# Side-chain substitutions in a minibinder against a bacterial DUF1311 protein

The target is a bacterial DUF1311 domain-containing protein, or possibly one domain of it. Its site is a largely helical surface with an adjoining loop, where small alanines lie among polar and charged side chains.

Target sequence: MVSDSCAEYTKADAELNDVYAQVLREYSADKQFIIKLRQAQRAWLAFTAAHLSALYPDPNPMTYGSVNRTCRCLVMADLTRERTTQLRQWLKGAEEGDVCAGSIKRRA

Starting binder sequence: NLTEEEKEQTRAVNAIIKALLLEQIPEFEKLIKNSGGEDRALYKRIYKKLRKALAEVEEEEKQ

The binder has 63 residues and contacts the target mainly through two helices. Helix 1 runs past target Gln39, Ala46 and Ala49, while helix 2 meets target Tyr9, Asp13, Arg42 and Arg72. All structures and effects described here are computed, not measured. Every substitution is in the binder, and each mutant is built on and compared with the best design so far.

## 1. Position 28

Phe28Ile leaves computed binding about the same. In helix 1, Phe28 rests against target Ala49, whereas isoleucine finds no steady partner, so this contact appears dispensable here. Phe28 is retained.

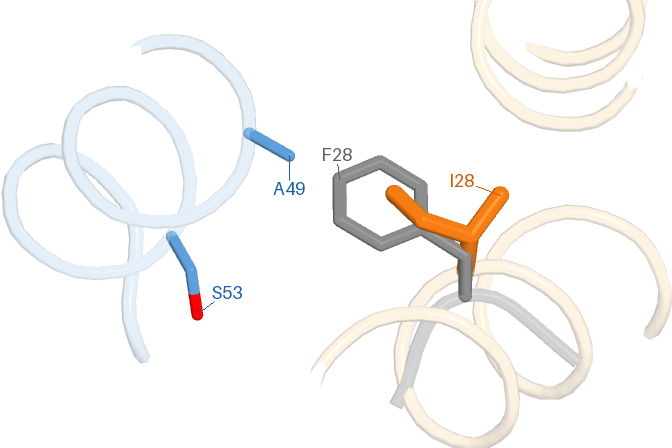
Phe28Ile near target Ala49 and Ser53, with the old side chain gray, the new one orange and target residues blue, as in all close-ups. Only one of the repeated predictions is pictured each time, with dashes for its possible hydrogen bonds; the description keeps to bonds found in a majority of the models.

## 2. Positions 2, 6 and 50

With Leu2Met, Glu6Gln and Leu50Phe, computed binding goes down. Met2, in the N-terminal loop, only grazes target Ile35, against which leucine packs, and Gln6 loses the hydrogen bond to target Gln32. Phe50 keeps leucine's contacts with target Leu45 and Ala49. The loss cannot be assigned to one substitution, and none is kept.

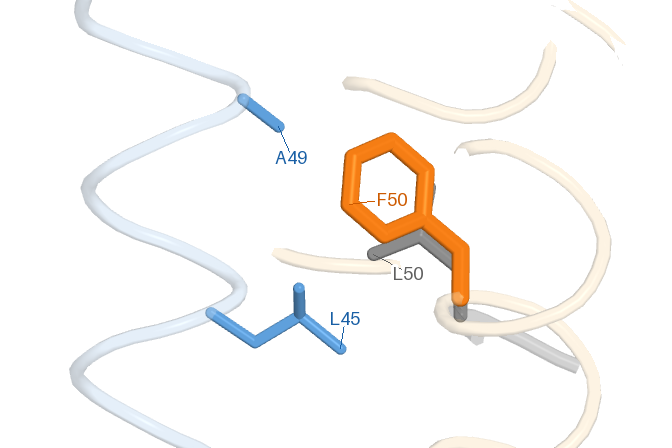
Leu50Phe beside target Leu45 and Ala49.

## 3. Positions 20, 28 and 53

Leu20Glu, Phe28Leu and Ala53Leu together are expected to hurt greatly. Leu20 lies against target Ala46, but glutamate scarcely reaches it and brings a charge beside a nonpolar patch, a plausible cost. Leu28 loses target Ala49. Leu53 gains contact with target Arg42, while binder Ile17 shifts from target Gln39 toward Ala43. The set is discarded.

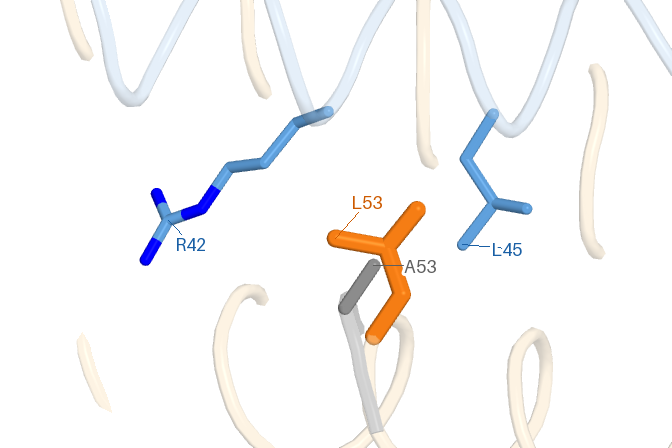
Ala53Leu with target Arg42 and Leu45.

## 4. Position 6

Glu6Gln alone makes no appreciable difference to computed binding. Both side chains hydrogen-bond to target Gln32, an interaction that needs no charge. The decline in mutant 2 therefore probably involves its other substitutions. Glu6 stays.

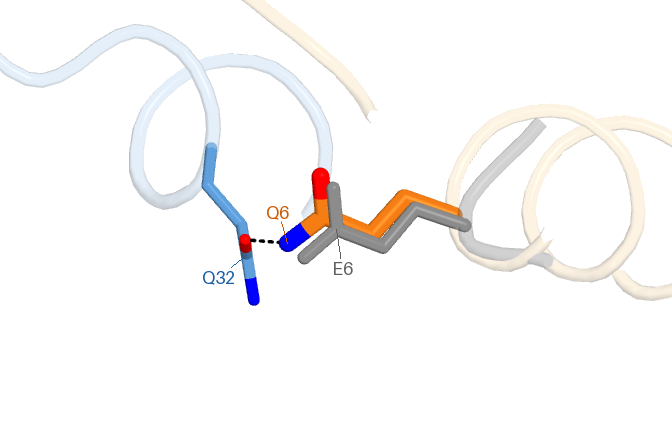
Glu6Gln next to target Gln32.

## 5. Positions 38, 39, 43 and 50

The mutant carrying Glu38Ser, Asp39Tyr, Tyr43Phe and Leu50Lys is far less likely to bind, by the model. Beforehand, Glu38 and Asp39 lie against target Arg69, Tyr43 hydrogen-bonds to target Arg72, and Leu50 covers target Leu45 and Ala49. The mutant cannot be placed reliably, so its contacts are unknown. Removing acids near an arginine and putting a charge on a nonpolar patch could both contribute. Nothing is carried forward.

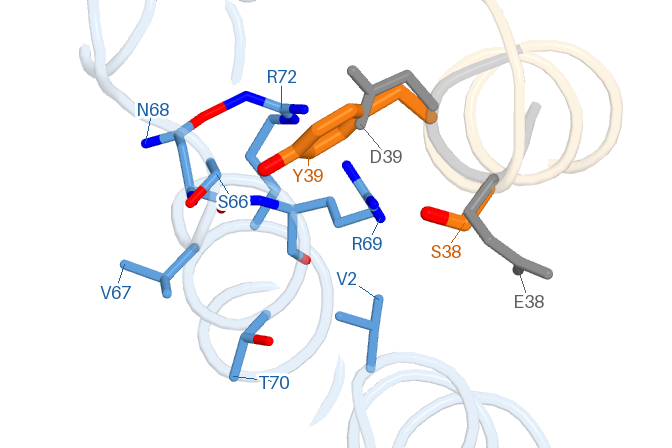
Asp39Tyr and Glu38Ser, overlaid on the earlier design's pose, near target Arg69, Arg72 and their neighbors.

## 6. Positions 13, 20 and 27

Computed binding goes up with Val13Thr, Leu20Ala and Glu27Phe. Glu27 has no steady partner, but Phe27 lies across target Ser53, Pro57, Asp58 and Pro59, where prolines offer good surfaces for an aromatic ring. Thr13 keeps valine's contact with target Gln39. Ala20 largely withdraws from target Ala46, which binder Leu21 now contacts. Binder Gln24 also gains a hydrogen bond to target Ser53, and binder Phe28 reaches target Leu52. The new ring is a likely contributor, though it is not tested alone. This becomes the best design so far.

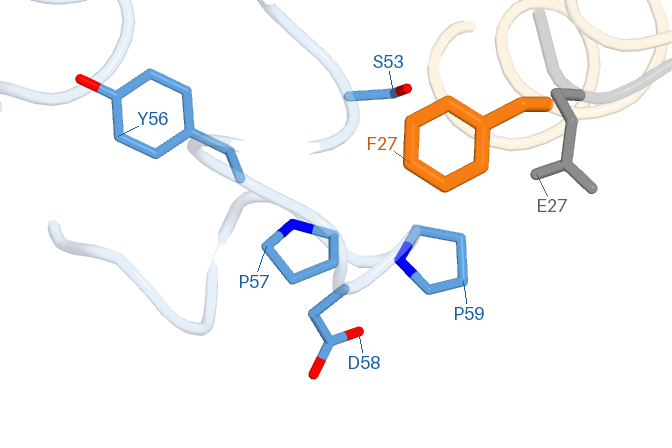
Glu27Phe with target Ser53, Tyr56, Pro57, Asp58 and Pro59.

## 7. Position 10

Thr10Ser is expected neither to help nor to hurt. Serine preserves the backbone hydrogen bond with target Gln39 and adds another bond to the same residue, without evident benefit. Thr10 remains.

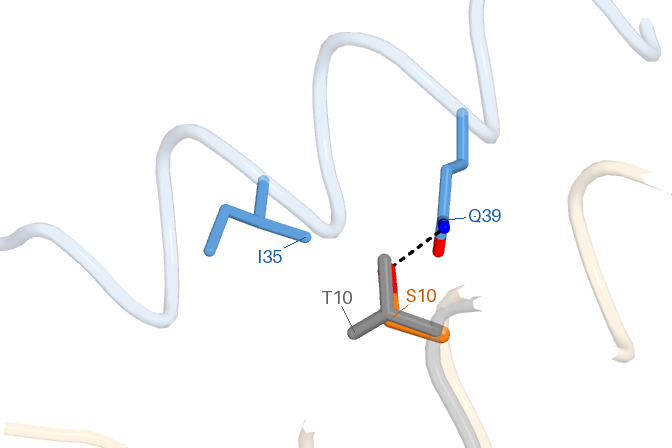
Thr10Ser near target Ile35 and Gln39.

## 8. Position 6

On the current background, Glu6Gln leaves computed binding essentially level. Here both side chains merely brush target Gln32. Elsewhere, binder Gln9 gains a hydrogen bond to target Lys36, and binder Arg45 loses contact with target Thr10. The substitution is not adopted.

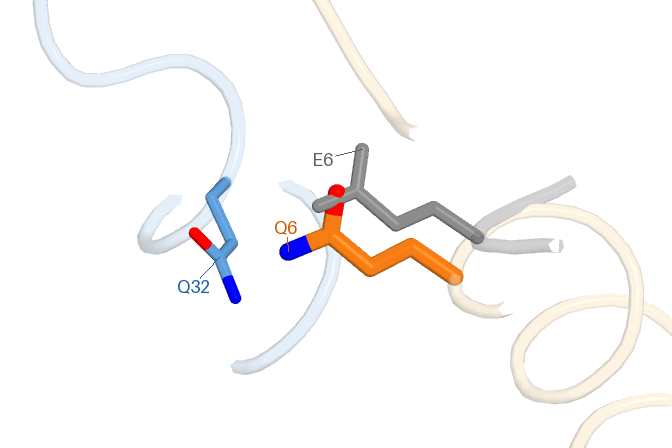
Glu6Gln beside target Gln32.

## 9. Position 45

Arg45Phe makes the design more likely to bind, by the model. In helix 2, Arg45 contacts target Tyr9 and Thr10 and forms a salt bridge with target Asp13. Phenylalanine gives up the bridge and packs against target Tyr9 and Asp13. Aromatic packing seems to be worth more here than the charge pair, perhaps because a ring is less flexible and easier to strip of water. Phe45 joins the best design so far.

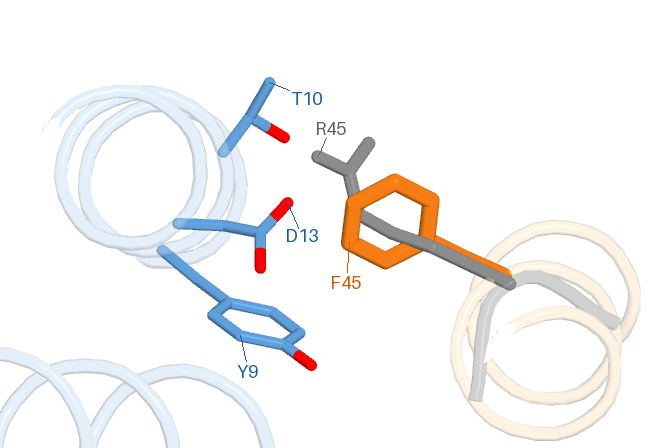
Arg45Phe with target Tyr9, Thr10 and Asp13.

## 10. Positions 26, 42, 43 and 55

The combination of Pro26Ala, Leu42Phe, Tyr43Phe and Ala55Gly is expected to help. Leu42 contacts target Tyr9, Arg72 and Cys73, and the larger Phe42 also reaches Leu52 and Met76, suggesting a better-filled pocket. Phe43 loses tyrosine's hydrogen bond to target Arg72 but still rests on that residue and Pro61. Positions 26 and 55 have no steady target contact before or after, though they may affect the helices. Binder Phe27 loses target Asp58. The individual contributions are unresolved, and all four substitutions are carried forward.

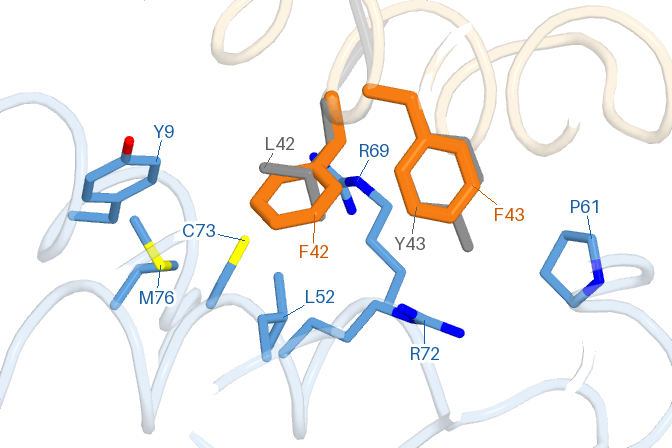
Leu42Phe and Tyr43Phe among target Tyr9, Leu52, Pro61, Arg69, Arg72, Cys73 and Met76.

## 11. Position 30

Computed binding holds steady with Lys30Leu. Both side chains lie against target Pro59, suggesting that lysine's hydrocarbon stem serves as well as leucine. Lys30 is kept.

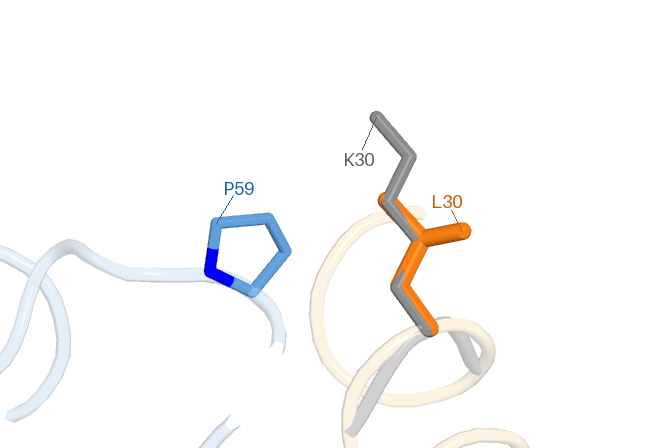
Lys30Leu beside target Pro59.

## 12. Positions 14, 20, 24 and 34

Asn14Lys, Ala20Leu, Gln24Arg and Asn34Asp send computed binding sharply down. Three hydrogen bonds disappear, from position 14 to target Gln39, from 24 to the backbone of target Ala50, and from 34 to the backbone of target Pro59. Arg24 retains the bond to target Ser53, and Leu20, like alanine, hardly meets target Ala46. Binder Leu21 loses that alanine, and binder Phe27 loses target Pro57 and Pro59. These scattered losses suggest that helix 1 sits less well. The mutant is set aside.

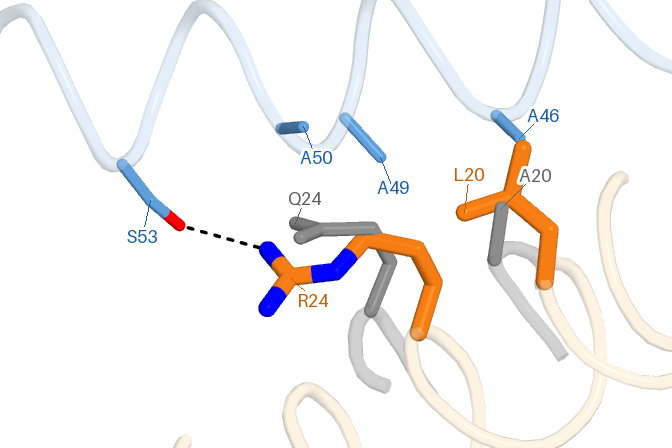
Gln24Arg and Ala20Leu near target Ala46, Ala49, Ala50 and Ser53.

## 13. Positions 13, 42 and 45

Restoring three starting residues through Thr13Val, Phe42Leu and Phe45Arg is expected to hurt. Val13 still contacts target Gln39, but Leu42 falls short of target Leu52 and Met76, and binder Ile46 loses target Tyr9 and Met76. Arg45 recovers its salt bridge with target Asp13 and hydrogen-bonds to target Thr10. The result agrees with mutant 9 in favoring packing here, and the reversions are dropped.

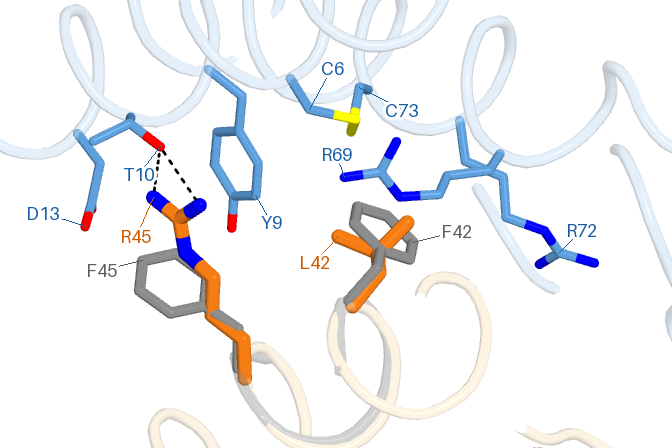
Phe42Leu and Phe45Arg with target Tyr9, Thr10, Asp13, Arg72 and nearby residues.

## 14. Positions 30, 46 and 60

By the model, Lys30Glu, Ile46Asp and Glu60Asp make binding less likely. Glu30 has little contact with target Pro59, while Asp60 keeps the salt bridge to target Arg42. Ile46 packs against target Tyr9 and Met76, whereas aspartate hydrogen-bonds to the tyrosine and loses the methionine. Binder Phe42 also loses target Leu52 and Met76, so the charge may be disturbing this nonpolar cluster. None of the three is retained.

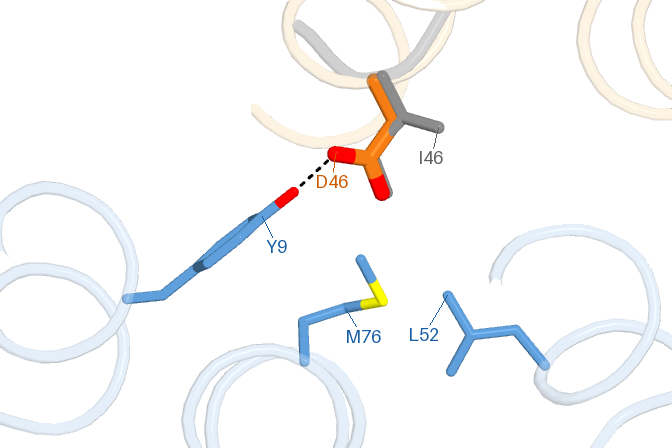
Ile46Asp near target Tyr9, Leu52 and Met76.

## 15. Positions 6, 20 and 24

Computed binding falls with Glu6Asp, Ala20Ile and Gln24Leu. The shorter Asp6 loses the hydrogen bond to target Gln32, and Ile20 only skims target Ala46. Leu24 covers target Ala46, Ala49 and Ala50 but cannot replace glutamine's hydrogen bonds to target Ser53 and the Ala50 backbone. Binder Ile17, Leu21 and Leu31 each lose a contact too. Either lost polar bonds or added bulk could be responsible, and the best design so far stands.

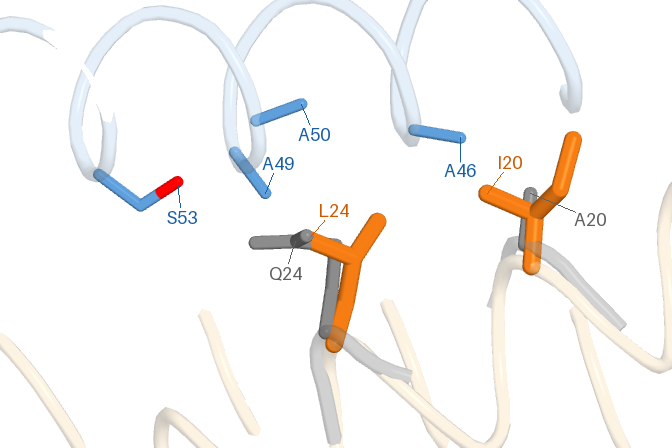
Gln24Leu and Ala20Ile with target Ala46, Ala49, Ala50 and Ser53.

## 16. Positions 17, 28 and 42

Ile17Gln, Phe28Lys and Phe42Gln are together expected to hurt. Gln17 hydrogen-bonds to target Arg42 and the Gln39 backbone, where isoleucine simply packs. Lys28 gives up target Ala49 and brings a positive charge close to target Arg72. Gln42 makes only marginal contact around the pocket that phenylalanine fills. The new hydrogen bonds apparently fail to offset the repulsion and lost packing, and the mutant is not kept.

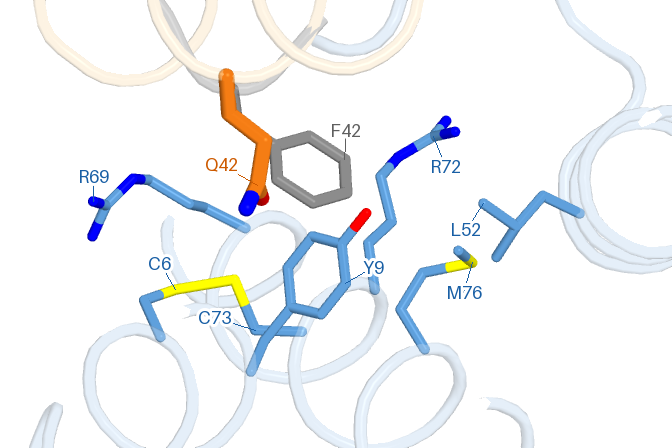
Phe42Gln among target Cys6, Tyr9, Leu52, Arg69, Arg72, Cys73 and Met76.

## The final design

The best design overall is mutant 10, which also carries the substitutions of mutants 6 and 9. Its interface is predicted with confidence, and its computed binding is far above that of the start.

Final binder sequence: NLTEEEKEQTRATNAIIKAALLEQIAFFEKLIKNSGGEDRAFFKFIYKKLRKALGEVEEEEKQ

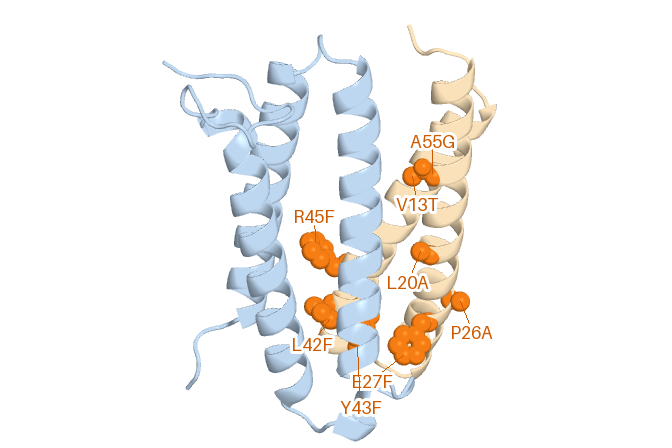
The final complex, with the target pale blue, the binder pale orange and side chains that differ from the start as orange spheres.

## What the predictions favor

On helix 2, the predictions favor a nonpolar cluster around target Tyr9, Leu52 and Met76, formed by binder Phe42, Phe45 and Ile46. Only Phe45 shows its benefit as a single substitution, so the other preferences are inferred from combinations. Nearby, binder Leu50 covers target Leu45 and Ala49. Charge pairs flank this region, with binder Glu38 at target Arg69, binder Lys49 at target Asp13, and binder Glu56 and Glu60 at target Arg42.

On helix 1, they favor an aromatic ring at position 27 against the target's proline-rich loop, a small residue at 20, and neutral amides at 14, 24 and 34 that hydrogen-bond to target Gln39, Ser53 and the backbone. Positions 6, 10, 28 and 30 tolerate the single substitutions tried.

The predictions caution against charge at binder positions 20, 46 and 50, a positive residue at 28 near target Arg72, and a smaller or polar residue at 42. At this site, an extra hydrogen bond or salt bridge is not expected to make up for lost packing.